Scientist: The target is an IS66 family transposase from Lacticaseibacillus paracasei, possibly a single domain of it: MPTIEETIPCEETTCPEGHTLTNAGKHLVREEQITIPHQTYRRLVYEDVKKCEPCSIEQDRGIFFQGHAPRPVLPHSLGSASAIALVAYQKFCLDVPLYRQIDEWARDGAVLSEATLASGW

The starting binder is: SDEEDEEAFEIVLQIIIDYYEKHKLTDKRSRRIMRKLRKILKLVKQGELEEGIKELIELIKNN

In silico complex, binder last:
Amino acid sequence: MPTIEETIPCEETTCPEGHTLTNAGKHLVREEQITIPHQTYRRLVYEDVKKCEPCSIEQDRGIFFQGHAPRPVLPHSLGSASAIALVAYQKFCLDVPLYRQIDEWARDGAVLSEATLASGW
Amino acid sequence: SDEEDEEAFEIVLQIIIDYYEKHKLTDKRSRRIMRKLRKILKLVKQGELEEGIKELIELIKNN
Repeated sequence: MPTIEETIPCEETTCPEGHTLTNAGKHLVREEQITIPHQTYRRLVYEDVKKCEPCSIEQDRGIFFQGHAPRPVLPHSLGSASAIALVAYQKFCLDVPLYRQIDEWARDGAVLSEATLASGW
Repeated sequence: SDEEDEEAFEIVLQIIIDYYEKHKLTDKRSRRIMRKLRKILKLVKQGELEEGIKELIELIKNN
């Protein structure tokens, strides 16, 4: 399954004290499946993280700032809108009942998400 | 992006509707499913994506 990555930028360039921020990496905040016409993608959404080095030194702890990803439409679910539409297509056009589709997810991709099978459908 | 995901949602629902029309699925159950799918598409085009998704999930679960 091909993967696309989106990074939500941290818009701040300085901290409230006026110090210049430095890159501190990024962290994964959302992993989901989405469908783009003729292809299903796994989407990994990161938020960039920046650090204020002077404030971190002054306060003797890490002072971090990050981008803010939009709230997902279906919180606590691996299914994006297009993934749910694909489930509908497979059910109504291909006559694949939902329980078989859930089994296929568990077999092929849901190794990453077995905990969500009971809550997402 | 979220915009691409929403566009794909609409496209896939239209594909289902086109399938039902192409194969002339006109029995009572099929007409009910089609009516619901068209309602969902209308909701999404009006900006009611969350409600449209909830309606689709219920359609999947109840049929």

Colleague: All structures and effects on binding here are computed, not measured.

Scientist: Real talk, is L13I/I16Y/L59K in the binder good or bad news for binding?

Colleague: Bad news: predicted binding falls far below the starting design, which remains the reference. There, binder Ile16 sits against target Ala88, Tyr89 and Cys93, Leu59 meets target Phe92, and Leu13 only grazes target Ala85. The mutant has no reliable pose. A bulky tyrosine or a charged lysine could disturb that nonpolar packing, but the three effects can't be separated.

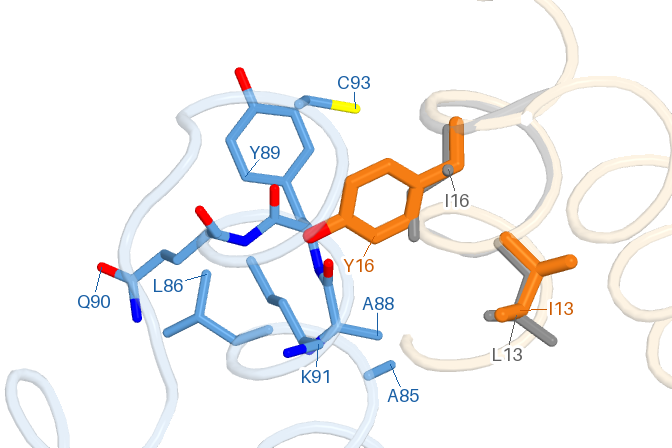
I16Y and L13I, overlaid on the earlier pose near target Ala85, Ala88, Tyr89 and Cys93, with old side chains gray, new ones orange and target residues blue. Only one of the repeated predictions is pictured each time, with dashes for its possible hydrogen bonds; the discussion ignores those that don't recur across predictions.

Scientist: Does Y19H/Y20F/L56I weaken or strengthen binding?

Colleague: Neither; predicted binding is steady, so the reference stays. Binder His19 still touches target Cys93 but lacks the tyrosine's hydrogen bond to its backbone. Phe20 keeps the contact with target Phe92, and Ile56 keeps target Ala88 while losing Ile84. Side chains of similar size and character seem to preserve enough of the fit.

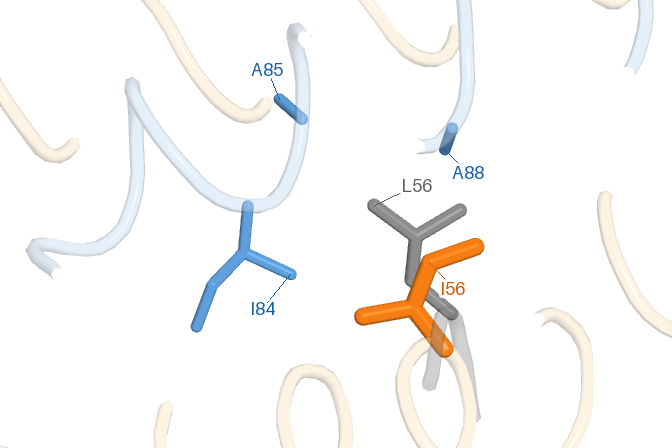
L56I beside target Ile84, Ala85 and Ala88.

Scientist: Does N63S strengthen or weaken the complex?

Colleague: It does neither in the prediction. Serine, like asparagine, rests on target Phe92 from the binder's last position. The backbone of binder Ile60 gains a hydrogen bond to target Lys91, without an evident benefit.

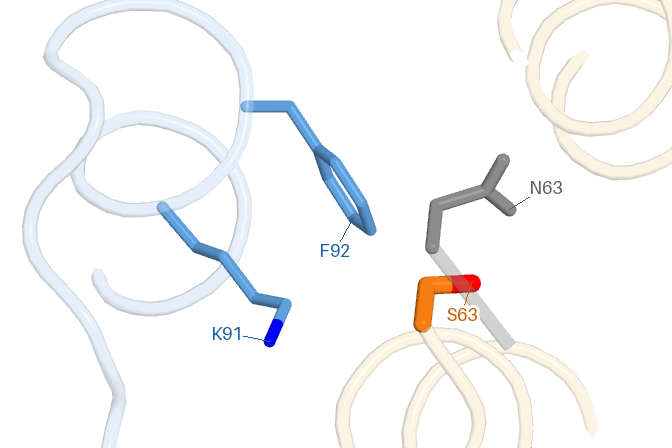
N63S beside target Lys91 and Phe92.

Scientist: Is binding worse or better with D5F/E50G/K61H?

Colleague: Worse, as modelled. Binder Asp5, in helix 1, hydrogen-bonds to target Ser80 and Ser82 and to the backbone of Ala81 and Ser82. Phenylalanine can't make those bonds and only brushes target Arg43 and Leu78. His61 loses the lysine's contact with target Trp121, and position 50 stays marginal. Losing the aspartate's network is a plausible cause, though glycine may also loosen helix 3.

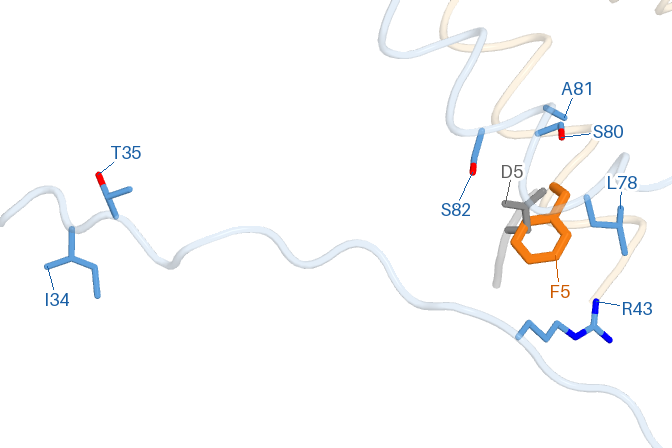
D5F among target Arg43, Leu78, Ser80, Ala81 and Ser82.

Scientist: I'm deciding whether to order E4F/I53Y/I57Y. Does it bind better or worse than the reference?

Colleague: Worse; predicted binding drops. In binder helix 3, Tyr53 keeps the isoleucine's contacts with target Leu74 and Ala81 and adds Val73, but Tyr57 loses the packing on target Ile84. Position 4 has no lasting contact either way. The rings may fit this face poorly, though no replacement is isolated.

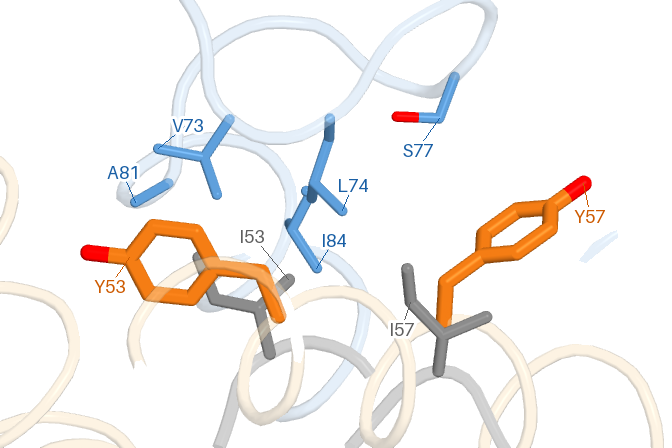
I53Y and I57Y near target Val73, Leu74, Ala81 and Ile84.

Scientist: Is I16L good or bad news for binding?

Colleague: Bad news: binding is predicted to suffer. Leucine touches the same target residues, Ala88, Tyr89 and Cys93. Elsewhere, binder Tyr19 loses its hydrogen bond to the Cys93 backbone, while binder Glu50 and Ile53 gain packing on target Val73 and Ile84. The contacts give no clear explanation; perhaps isoleucine's branching, closer to the backbone, fits this spot better.

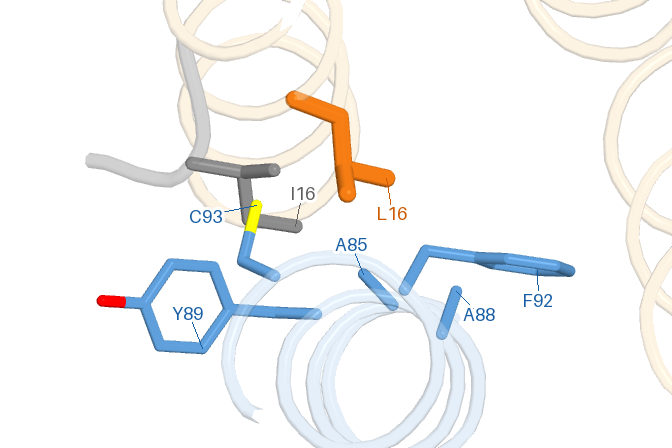
I16L beside target Ala88, Tyr89 and Cys93.

Scientist: Does Y19H alone weaken or strengthen binding?

Colleague: Neither; it's predicted to hold steady. Histidine's smaller ring still lies against target Cys93, without the hydrogen bond to its backbone. That bond therefore looks dispensable, and its loss is unlikely to explain I16L by itself.

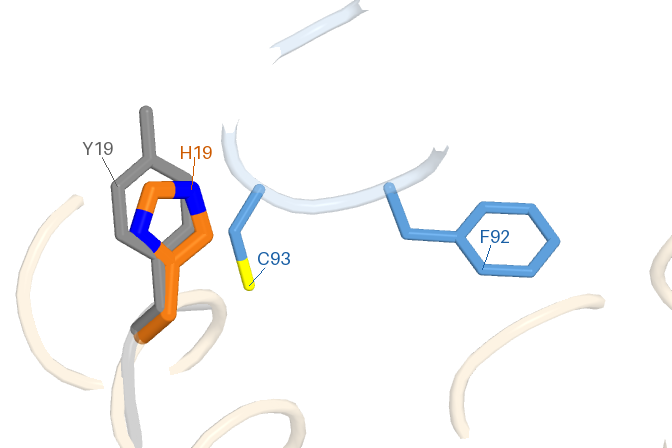
Y19H near target Phe92 and Cys93, with the old binder overlaid on the new pose.

Scientist: Does E50A strengthen or weaken the complex?

Colleague: Neither, by the prediction. Glutamate and alanine both just skim target Val73 from binder helix 3, so the charge seems to contribute little in this pose.

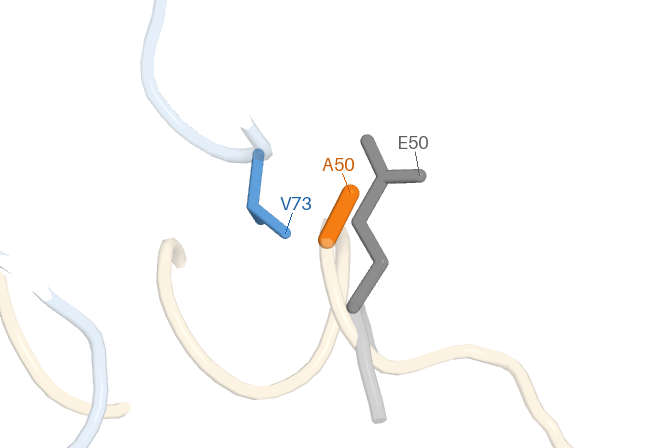
E50A beside target Val73.

Scientist: Is binding worse or better with S1A/F9W/Y19S?

Colleague: It's predicted to be worse. Binder Ala1 gains a backbone-to-backbone hydrogen bond with target Arg71 and packs against Val73. But where binder Phe9 covers target Ala81 and Ala85, tryptophan meets Ala81 and Ile84, and binder Ile53 loses Ala81. The short Ser19 hardly reaches target Cys93. Crowding at position 9 or thinner packing at 19 could outweigh the gains.

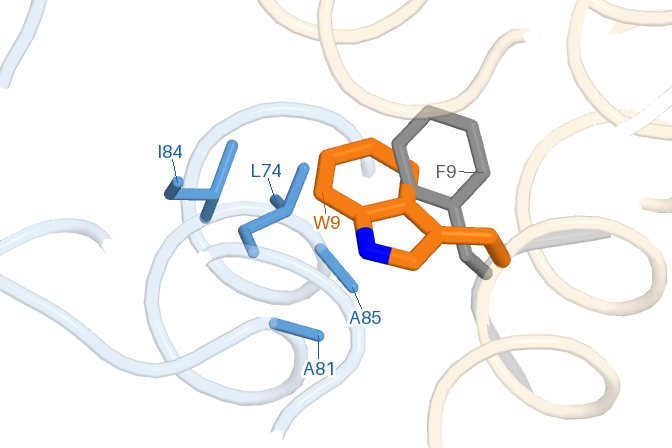
F9W near target Ala81, Ile84 and Ala85, with the old binder overlaid on the new pose.

Scientist: Suppose I order E4L/F9E/L56F. Does it bind better or worse than the reference?

Colleague: Worse in the prediction, and its pose is too uncertain to read contacts from. Glu9 puts a charge where phenylalanine covers target Ala81 and Ala85, and Phe56 puts a ring where leucine meets target Ile84 and Ala88. Either could be costly. Binder position 4 has no stable contact to lose.

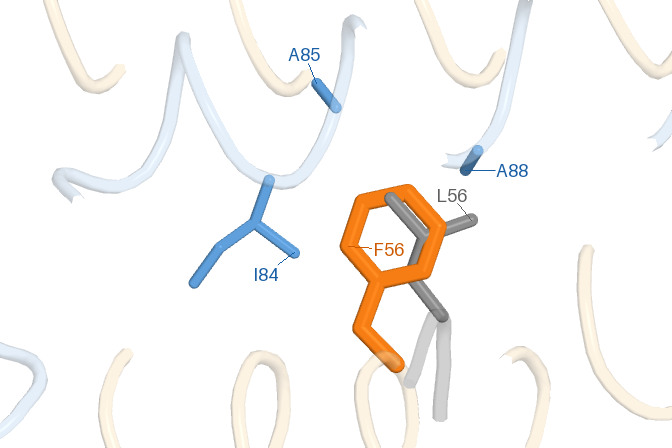
L56F near target Ile84, Ala85 and Ala88.

Scientist: Real talk, is I53T good or bad news?

Colleague: It's neutral news for predicted binding, so the starting design is still the reference. Threonine, branched like isoleucine but smaller, keeps target Leu74 and Ala81 and adds Val73 and Ile84. Binder Leu49 and Ile57 pick up target Ala81 and Leu74, respectively, while binder Asp5 loses its packing on Ala81. The contacts rearrange with no apparent net gain.

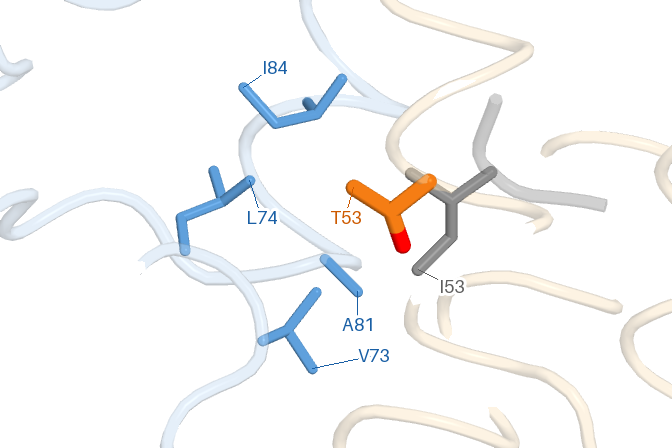
I53T among target Val73, Leu74, Ala81 and Ile84.

Scientist: Does L59M weaken or strengthen binding?

Colleague: Neither; modelled binding is steady. Methionine offers target Phe92 another nonpolar surface from binder helix 3. New hydrogen bonds, from binder Tyr20 to the Phe92 backbone and from the binder Ile60 backbone to target Lys91, bring no clear advantage.

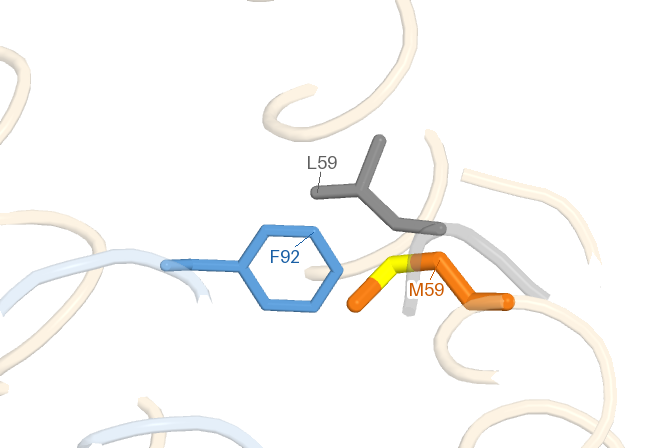
L59M beside target Phe92.

Scientist: Does D5E strengthen or weaken the complex?

Colleague: It's predicted to do neither. Glutamate loses the packing on target Ala81 but keeps the hydrogen bonds to target Ser80, Ser82 and the Ala81 and Ser82 backbone. Carboxylates accept bonds well from hydroxyls and backbone amides, and that chemistry seems to matter more here than length.

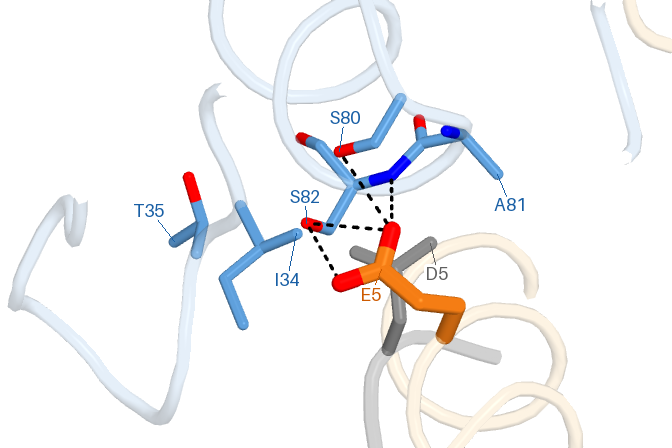
D5E beside target Ser80, Ala81 and Ser82.

Scientist: Is binding worse or better with F9L?

Colleague: Neither; the prediction is essentially unchanged. Leucine covers target Ala81 and Ala85 as phenylalanine does, which suggests these small residues need a nonpolar partner but not necessarily a ring.

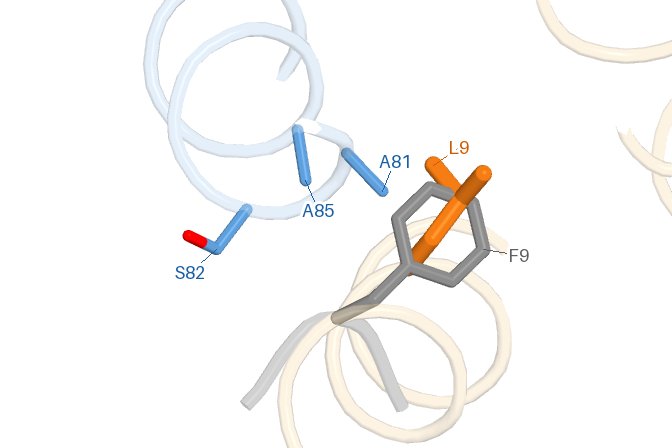
F9L beside target Ala81, Ser82 and Ala85.

Scientist: I'm weighing an order for L56W. Is it better or worse than the reference?

Colleague: Far worse; predicted binding drops sharply, and no dependable pose emerges. Binder Leu56 lies against target Ile84 and Ala88, probably with too little room for tryptophan's double ring. That fits the earlier mutants, where isoleucine is tolerated here and the one carrying phenylalanine also lacks a clear pose.

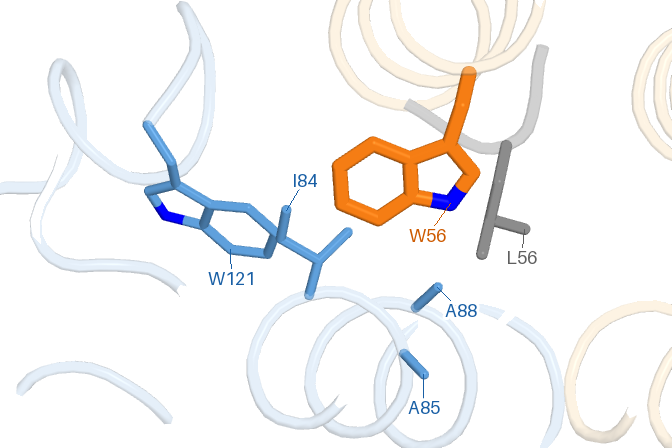
L56W near target Ile84, Ala85, Ala88 and Trp121.

Scientist: Is Y20I good or bad news for binding?

Colleague: Neutral news, as computed. Isoleucine gives up the tyrosine's contact with target Phe92, and binder Asp5 loses its packing on target Ala81. Meanwhile, binder Lys24 gains a hydrogen bond to the Phe92 backbone and a salt bridge with target Asp95, which may compensate.

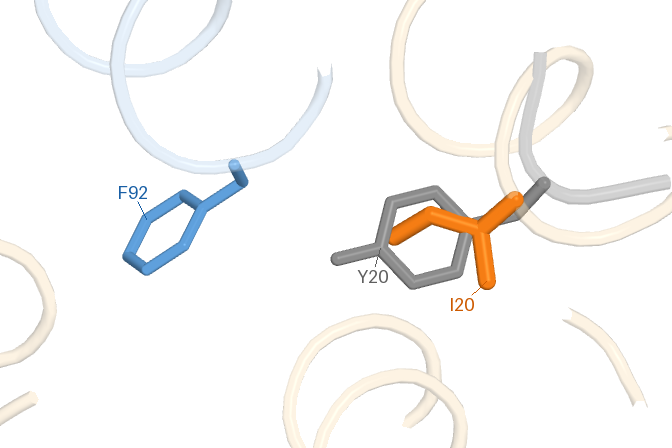
Y20I near target Phe92.

Scientist: Does Y19H/I53T/K61F weaken or strengthen binding?

Colleague: It strengthens predicted binding, and this mutant becomes the reference. The pose shifts. Binder Lys61 touches target Trp121, whereas Phe61 lies against target Leu98, Leu112, Ser113 and Glu114. Thr53 leaves target Leu74 and Ala81 for Trp121, and His19 stays on target Cys93. Binder Leu49, Glu50 and Ile57 gain target Ala81, Trp121 and Glu114, respectively.

Y19H and I53T are each neutral alone, so a phenyl ring meeting the two leucines is an appealing explanation. But K61F never appears alone, and the gain may need the combination.

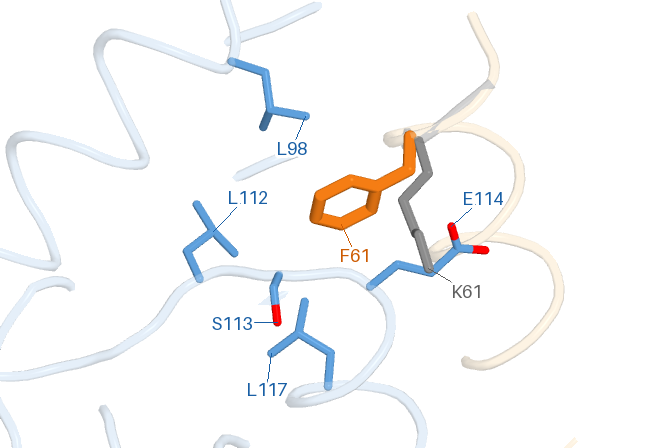
K61F among target Leu98, Leu112, Ser113 and Glu114, with the old binder overlaid on the new pose.

Scientist: On that new reference, does E7Q strengthen or weaken the complex?

Colleague: Neither, in the prediction, so it isn't kept. Position 7 in binder helix 1 makes no persistent target contact with either side chain, which is probably why removing its charge matters little.

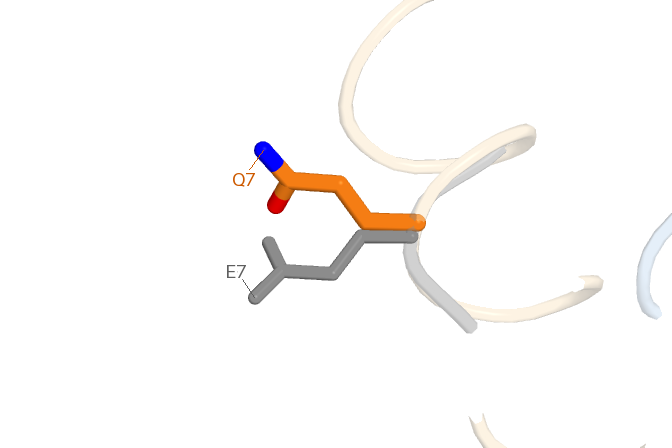
E7Q, with no target residue near enough to be drawn.

Scientist: Is binding worse or better with L59V?

Colleague: Better, as predicted, and it joins the three carried replacements in a new reference. Valine packs against target Phe92 as leucine does, and binder Asp5 loses its hydrogen bond to target Ser80. Those contacts don't explain the gain. A compact side chain might let helix 3 settle more comfortably in the shifted pose, but that is conjecture.

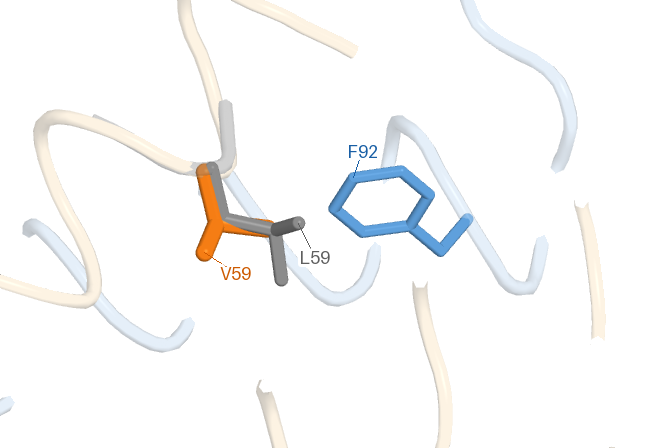
L59V beside target Phe92.

Scientist: Which design is best overall?

Colleague: The one carrying Y19H/I53T/L59V/K61F. It is predicted to bind far better than the start, with a confidently modelled interface: SDEEDEEAFEIVLQIIIDHYEKHKLTDKRSRRIMRKLRKILKLVKQGELEEGTKELIEVIFNN

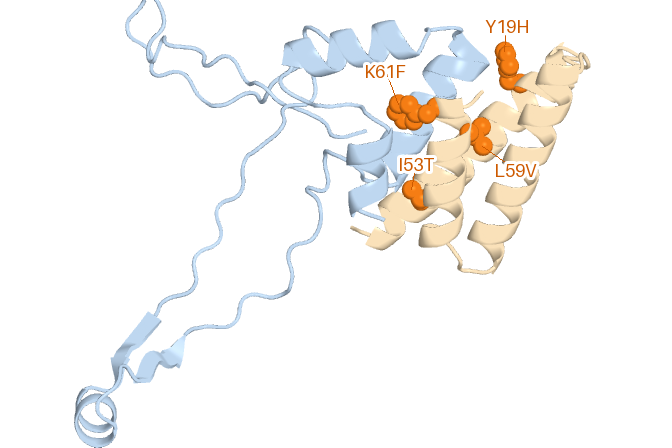
The final complex, with the target pale blue, the binder pale orange and side chains that differ from the start as orange spheres.

Scientist: So what does this target want from a binder?

Colleague: The predictions favor close nonpolar packing along the target helix from Ala81 to Cys93. Binder helix 1 supplies phenylalanine or leucine at 9, valine at 12, and isoleucine at 15 and 16, with tyrosine or histidine at 19. Aspartate or glutamate at 5 provides hydrogen bonds around target Ala81 and Ser82.

In binder helix 3, they favor medium aliphatic side chains at 56, 57 and 60 around target Ile84 and Ala88, and valine at 59 against target Phe92, which binder Tyr20 and Ile33 also touch. Phe61 reaches target Leu98 and Leu112, in a design that also has His19 and Thr53. Binder Glu50, Thr53 and Lys54 meet target Trp121, and binder Asn62 hydrogen-bonds to target Glu114.

The predictions argue most directly against tryptophan at 56 and leucine at 16. Evidence from combined replacements also cautions against losing the carboxylate at 5, adding charge at 9 or 59, and putting larger rings at 9, 16, 53 or 57. Extra hydrogen bonds at the edge of the interface don't reliably improve predicted binding.